# Redesigning a minibinder against maleylacetoacetate isomerase

The target is maleylacetoacetate isomerase from Alphaproteobacteria.

Target sequence: MKLYSYYRSGTSYRVRMALNYKGAEYENAPVNLKDGEQHGEAYRRLNPQGLLPALEMPGGVLTQSPAILEWIEETWPEPALLPEDPFLRAKVRAIAAIIGCDTHPIQNLRILLYLKNELGQPQETVQEWARHWIAKGFDAVEPMIAGTVGPFAFGDTPGMADIYLLPQIYNAHRFGVDMAAYPRIAGIESAAADVEAFAAAHPSRQPDAPDED

Starting binder sequence: VKLSKEELQRRVREAIARVFGPENVDALADRWGIDAEEMTTEDLEFQLFLLDFGDGEDVDPFPR

In silico complex, binder last:
Amino acid sequence: MKLYSYYRSGTSYRVRMALNYKGAEYENAPVNLKDGEQHGEAYRRLNPQGLLPALEMPGGVLTQSPAILEWIEETWPEPALLPEDPFLRAKVRAIAAIIGCDTHPIQNLRILLYLKNELGQPQETVQEWARHWIAKGFDAVEPMIAGTVGPFAFGDTPGMADIYLLPQIYNAHRFGVDMAAYPRIAGIESAAADVEAFAAAHPSRQPDAPDED
Amino acid sequence: VKLSKEELQRRVREAIARVFGPENVDALADRWGIDAEEMTTEDLEFQLFLLDFGDGEDVDPFPR
């Protein structure tokens, strides 16, 4: 399997965590210029939508992190990322959808660049936009998991909701969202530090991450 | 040490190349006014922040 990715891509980060947690083997294929295949045209032939990630297999290419994550769960049922109970599975997926449909897309790079460069918005407005929509997502999720068993969203082991939340927490820090307002969500980040599969997926640990020096 | 406007413009162009491919640099830099006279170092720093900090999902966000 080959994962076409970018180290700071939140959607790539989701897929890395899931593949690592399942113990799946994959080649990480960063979409960058270093030794360069042309990005735009070549990648769009592989993936017409042109978004990251894409997961290439002998039988074809999967796109869209929600679809890829469901395929991963079906392909490796253990360790499970979704509960067996259908109603609880739906609750987990509802949190995933808050992040994947309503939060991440409205504040990703293409939206922020469009606000800045096409709509001519000042820096302060662009940064406030990102903070606002991340916080709105977390305002919804926090009460939904406040009564669940922790430290993860739905128990003492990682699940699909945590896979969506962790990349969003990464972006929350980068845009200065006050995580003290979201103690359960912040607790997921702390707990994830002890999950090697998730720690290894962190943007800073990827081969395409820039050197600190 | 503060970077010069010229150095910031170079770094922004390099960041565009990393995210969107080198074939898109001239078109996007022109479209976004990266090399324009009125471009400020503050704006260039923010462009670099977005490109280095943002979620780089789209390989070609503004097709020609």

All structures and outcomes here are computed rather than measured, with each replacement's effect inferred from a model's assessment of the predicted interface.

## Step 1: F62T

F62T, in the binder's C-terminal loop, leaves predicted binding about the same. The phenylalanine ring rests against target Y114 and E118, whereas the small, polar threonine finds no lasting partner. Binder E57 also stops packing against target H104. The ring's contacts therefore seem to contribute little, and the starting design remains the best design so far.

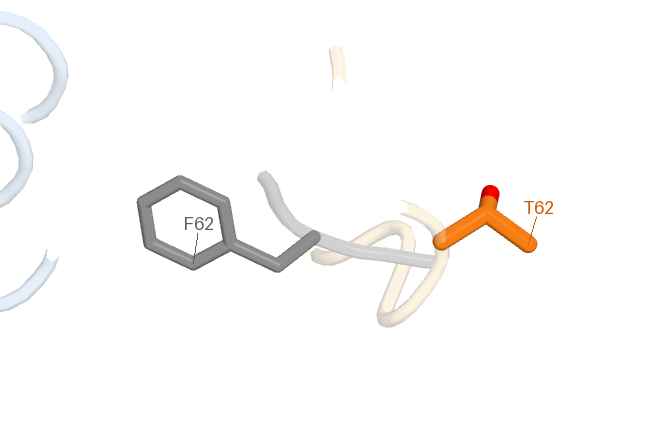
F62T, with the old binder superposed on the new pose, the old side chain in gray and the new in orange; target residues, blue in the close-ups, are too distant to appear here. Only one of the repeated predictions is pictured each time, with dashes for its possible hydrogen bonds; the text goes by what most predictions agree on, which may be fewer bonds.

## Step 2: F62K

With F62K, predicted binding is again essentially unchanged. Lysine also gives up target Y114 and E118. Binder E57 and D58 lose some contacts, while binder F53 gains packing against target N108 and L109. Both replacements at position 62 suggest that it does not need an aromatic ring, but neither is carried forward.

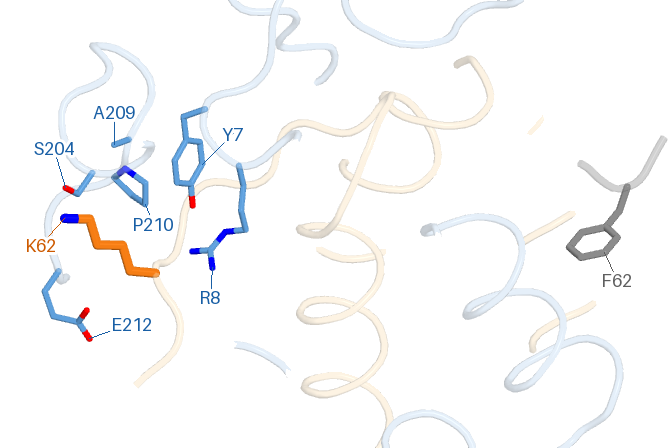
F62K, with the old binder overlaid on the new pose, shown with target residues including Y7, R8, P210 and E212.

## Step 3: V59S

The loop replacement V59S makes no appreciable difference to predicted binding. Valine lies against target Y43 and forms a backbone hydrogen bond with target G50. Serine keeps neither contact, the binder shifts position, and binder D55, E57 and D58 lose interactions too. The contacts do not explain why these losses are tolerated. Valine stays.

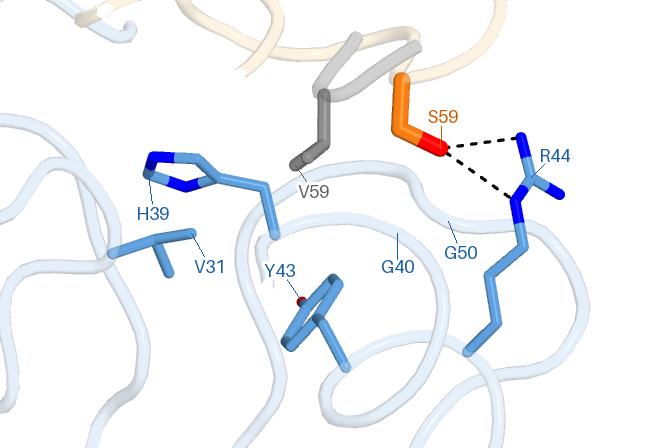
V59S among target residues including Y43, R44 and G50.

## Step 4: F46V

Predicted binding holds steady after F46V in binder helix 3. Phenylalanine spans target K116, Q123, V126 and Q127, of which the shorter valine reaches only K116 and Q123. Binder D55 and E57 lose packing as well. New contacts may compensate: binder V19, Q47 and F49 now meet target L109, K116 and Q127, respectively. The starting design is retained.

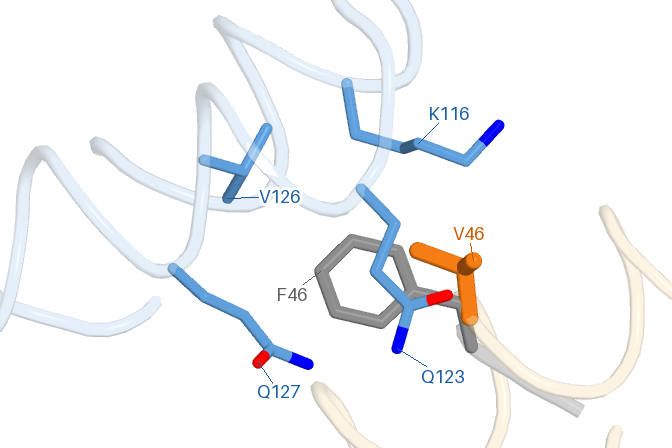
F46V beside target K116, Q123, V126 and Q127.

## Step 5: E57D

E57D shortens an acidic side chain in the binder's loop, and predicted binding is stronger. Glutamate packs against target T11 and H104 and hydrogen-bonds to both. Aspartate instead hydrogen-bonds to target N108 and lies against target L52, preserving the backbone hydrogen bond to L52. The backbone of binder D55 also gains a hydrogen bond to N108.

Because the charge is the same, the benefit probably comes from geometry: a carboxylate held closer to the main chain may seat the loop more snugly. E57D enters the best design so far.

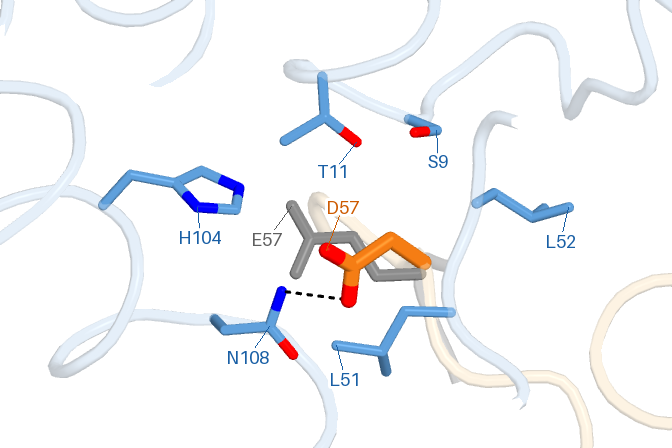
E57D with target residues including T11, L52, H104 and N108.

## Step 6: F53L

Made on the design carrying D57, F53L in helix 3 gives comparable predicted binding. Leucine packs against target R174 as phenylalanine does, and its backbone hydrogen-bonds to target R8 and R174. Meanwhile, binder D55 loses its backbone bond to target N108 and its packing against target N171. Gains and losses may cancel, and the replacement is not kept.

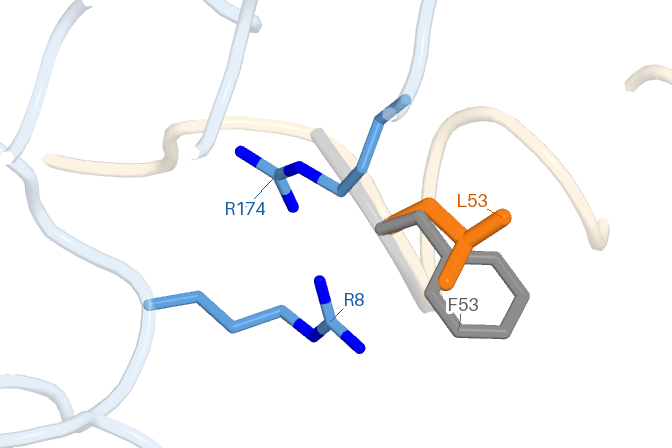
F53L next to target R8 and R174.

## Step 7: L51W

L51W, in binder helix 3, weakens predicted binding. Leucine touches target L113, and tryptophan reaches both L113 and L109. However, binder F20 loses its own contact with L113, and the backbones of binder V19 and D55 lose hydrogen bonds to target N32 and N108, respectively. The bulky indole seems to gain surface at its neighbors' expense, so the binder keeps L51.

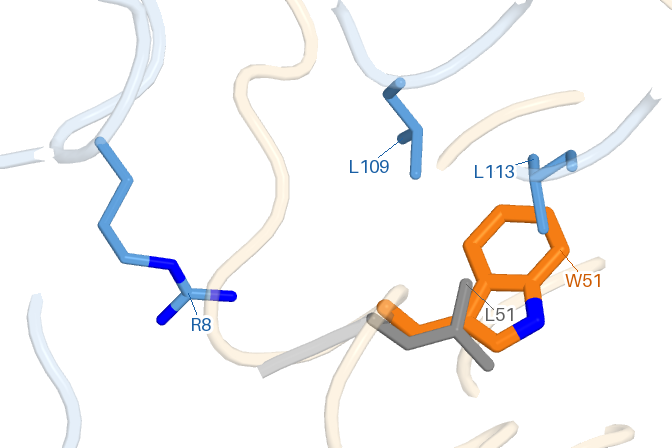
Binder replacement L51W with target R8, L109 and L113.

## Step 8: F53Q

F53Q has little effect on predicted binding. The ring's packing against target R174 gives way to only glancing contacts between the polar glutamine and nearby target residues, including R8, R174 and F175. Binder V19 and D55 also lose hydrogen bonds. As with leucine, the ring appears dispensable in this design, although the contacts do not show what offsets the losses. F53 stays.

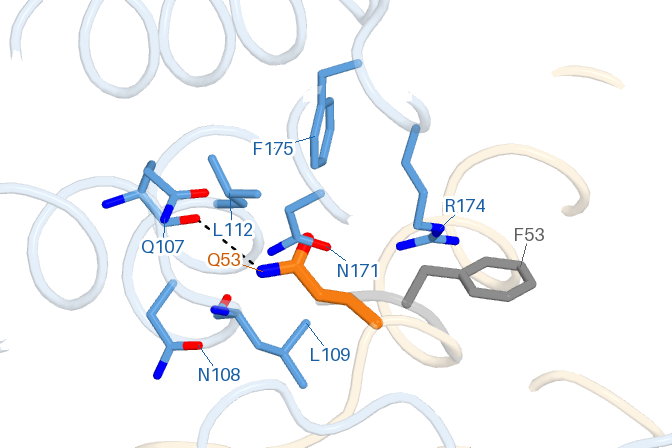
F53Q, with the old binder superposed on the new pose, near target residues including N108, N171, R174 and F175.

## Step 9: W32R

After W32R in binder helix 2, predicted binding is much weaker. Tryptophan covers target L113 and N117. Arginine keeps N117 and adds a salt bridge to target E118, but leaves L113, as does binder L51. Binder F46 also loses target Q127. The new ion pair and scattered gains along helix 3 apparently cannot make up for uncovering a hydrophobic patch. W32 is retained.

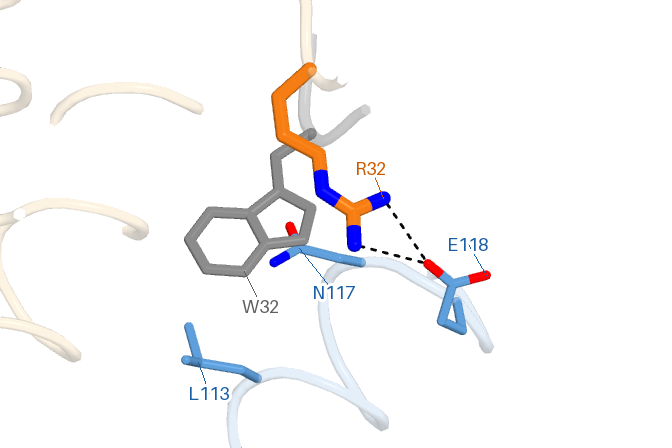
W32R facing target L113, N117 and E118.

## Step 10: W32T

W32T also makes predicted binding much weaker. Threonine still touches target N117, but both this position and binder L51 again lose target L113, while binder P61 gains a contact with target R110. A long, charged residue and a small, neutral one thus share the same defect, which points to burial of L113 as tryptophan's main contribution. The best design so far is unchanged.

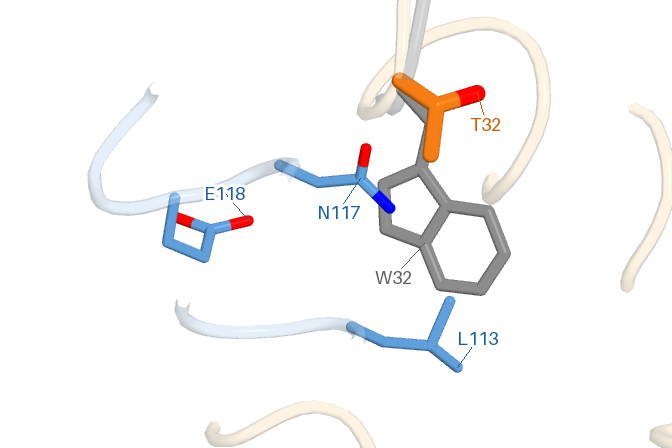
W32T alongside target L113, N117 and E118.

## Step 11: Q47L

Q47L, in binder helix 3, strengthens predicted binding. Glutamine's hydrogen bond to target N117 is exchanged for leucine packing against target K116. Binder L50 now reaches target V126, and binder D57 forms a salt bridge with target R110. In return, binder D43 loses its salt bridge to K116, and binder D55 parts from target N171.

Lysine has a long hydrocarbon stem beneath its charged tip, which plausibly suits leucine, though the changes elsewhere may also contribute. Q47L is carried forward with E57D.

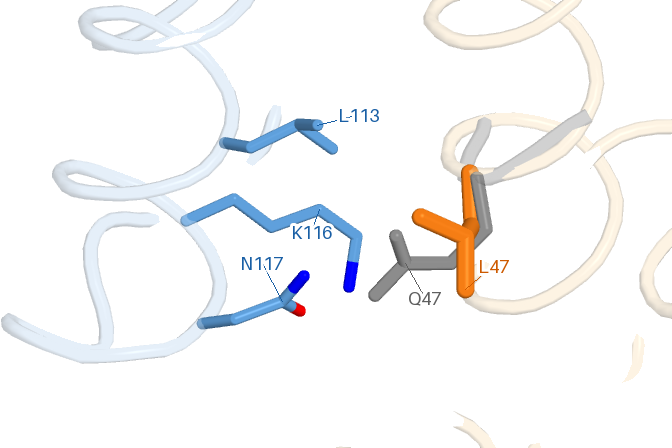
Q47L beside target L113, K116 and N117.

## Step 12: R31M

Predicted binding becomes much weaker with R31M in binder helix 2. Arginine forms a salt bridge with target E118, which the uncharged methionine merely brushes. Binder L51 and F53 also lose packing against target L113 and R8, respectively, although binder D55 gains contacts. Since methionine is also long and flexible, the missing positive charge is the likely cause. R31 remains.

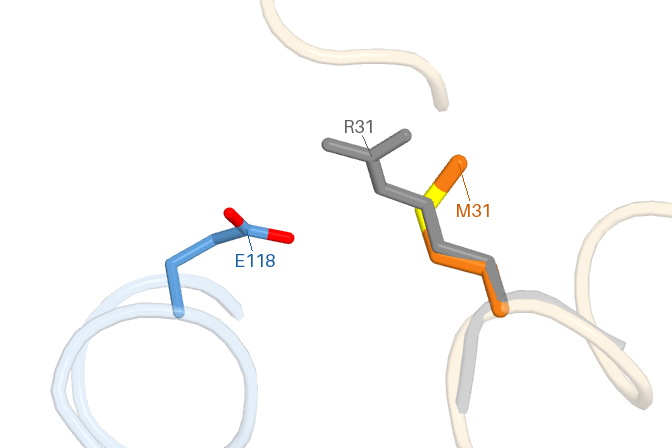
R31M opposite target E118.

## Step 13: D58Y

The loop replacement D58Y yields weaker predicted binding. Aspartate and tyrosine both lie against target L51 and R110, and the only contact lost is between binder F53 and target R8. The contacts therefore explain little. A negative charge may be useful near R110 even without a defined salt bridge. D58 is kept.

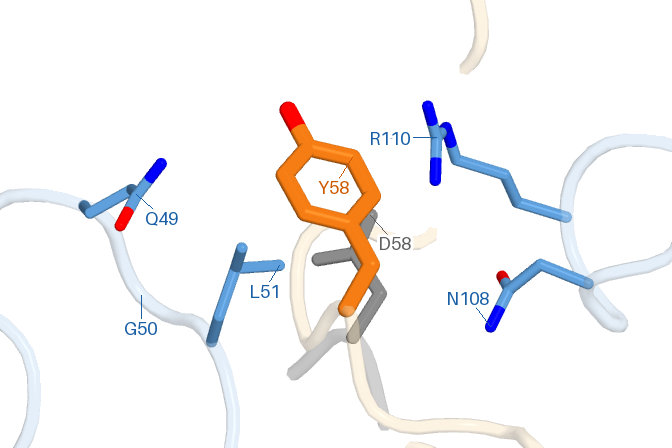
D58Y with target residues including L51, N108 and R110.

## Step 14: D57L

With D57L, predicted binding is far weaker. Aspartate ties the loop to the target through a hydrogen bond to N108, a salt bridge to R110, and packing and backbone bonding with L52. Leucine loses all of these and only grazes target G50 and L51. Binder E23 and L50 lose contacts as well.

Taken with E57D, this suggests that the site favors a short acidic side chain, whose polar interactions a hydrocarbon of similar shape cannot reproduce. D57 stays.

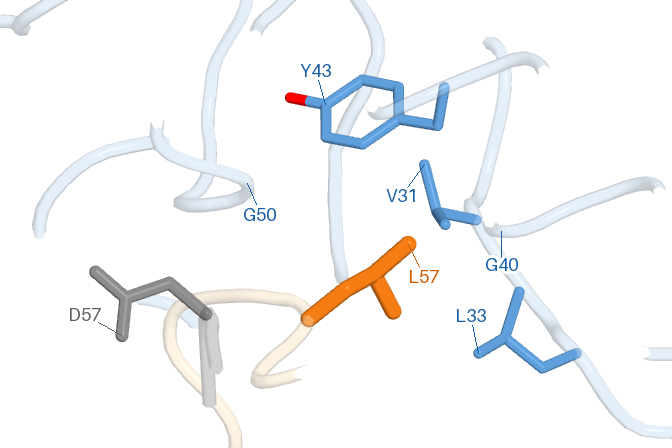
D57L, with the old binder overlaid on the new pose, near target V31, L33, G40, Y43 and G50.

## Step 15: F53V

F53V leads to weaker predicted binding. In the best design so far, phenylalanine packs against target R8 and R174. Valine keeps R174 but meets R8 through a backbone hydrogen bond, and binder E23 and G54 gain contacts.

Loss of the ring alone is an incomplete explanation, because leucine and glutamine are tolerated. Valine branches close to the backbone and may fit this helix end less well. Alternatively, the ring may matter more now that it touches R8, since the other replacements precede Q47L. F53 is retained.

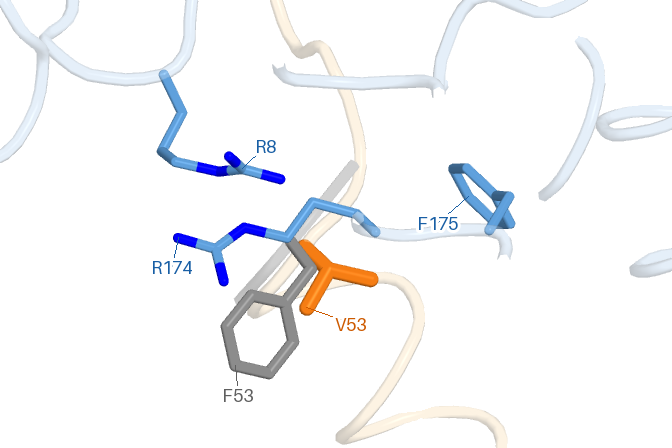
F53V among target R8, R174 and F175.

## Step 16: D55S

D55S, in the binder's loop, greatly weakens predicted binding. Aspartate hydrogen-bonds to target H104 and the backbone of target G10, while its own backbone bonds to target N108 and L109. Serine makes only a backbone hydrogen bond to H104, and the salt bridge with target R110 passes from binder D57 to D58. A short hydroxyl probably cannot anchor the loop as the carboxylate does, and D55 is kept.

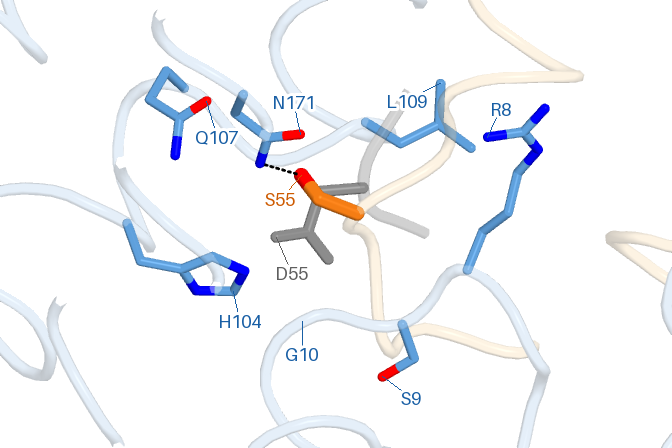
D55S surrounded by target residues including G10, H104 and L109.

## Step 17: D52E

Predicted binding is stronger after D52E in binder helix 3. Both residues contact target R8 through a backbone hydrogen bond, and the only addition is packing between binder E23 and target H39. These contacts do not readily explain the gain. Glutamate generally favors helices more than aspartate does, so it may steady helix 3 while preserving the charge. D52E joins the best design so far.

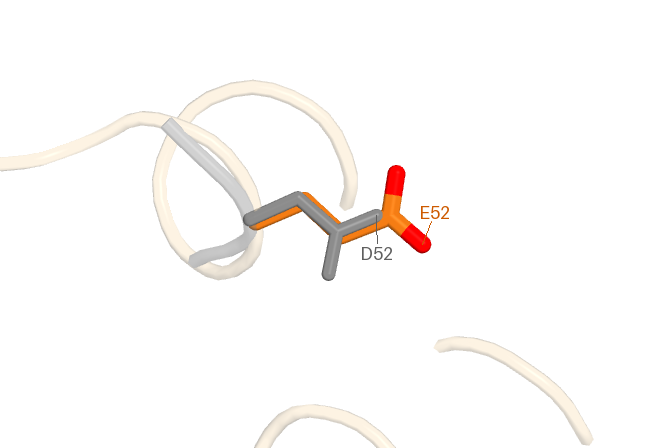
D52E, with no target residue near enough to be shown.

## Step 18: G54E

G54E, where the loop leaves binder helix 3, makes predicted binding much weaker. Glycine scarcely meets target R8 and L109. Glutamate packs against target L109, L112 and F175 and forms a salt bridge with target R174, and nearby binder residues gain contacts too. Yet binder E23, L50 and D57 lose packing against target H39, K116 and L52, respectively.

Glycine may permit a turn or a close approach that glutamate hinders, so that local gains disturb the wider fit. G54 stays.

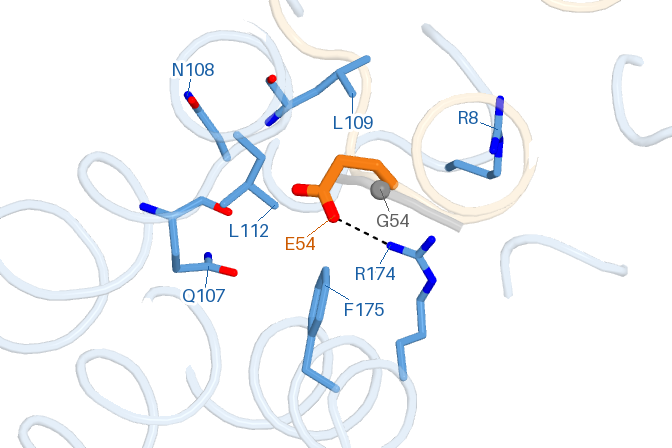
G54E with target residues including L109, L112, R174 and F175.

## The resulting design

The best design overall carries Q47L, D52E and E57D. Its predicted binding is much stronger than that of the starting design, and its interface is modelled with confidence.

Final binder sequence: VKLSKEELQRRVREAIARVFGPENVDALADRWGIDAEEMTTEDLEFLLFLLEFGDGDDVDPFPR

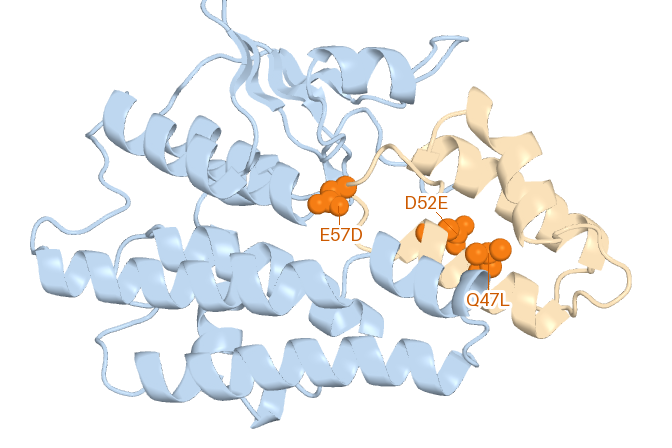
The whole final complex, with the target in pale blue, the binder in pale orange and the side chains introduced by Q47L, D52E and E57D as orange spheres.

## What this target wants from a binder

The predictions favor nonpolar cover for the target helix bearing L112, L113 and K116. Binder F20, W32, L50 and L51 gather around L113, with the large ring at position 32 appearing especially important. Leucine is preferred to glutamine at binder position 47, against K116. Beside this patch, binder position 31 favors a positive side chain to pair with target E118.

In the binder's loop, the predictions favor short acidic residues. D55 engages target G10, H104, N108 and L109, D57 engages target L52, N108 and R110, and D58 lies beside R110. Leading into this loop, glutamate is preferred to aspartate at position 52, and glycine to glutamate at position 54.

Binder positions 46, 59 and 62 tolerate the replacements tried, without benefit, and position 53 accepts leucine or glutamine in an earlier design. The predictions argue against valine at 53, tryptophan at 51, polar substitutes for W32, and removing the charge at 31, 55, 57 or 58. They also caution against pursuing new contacts for their own sake: W32R and G54E each add a salt bridge but disturb existing packing, and both leave predicted binding much weaker.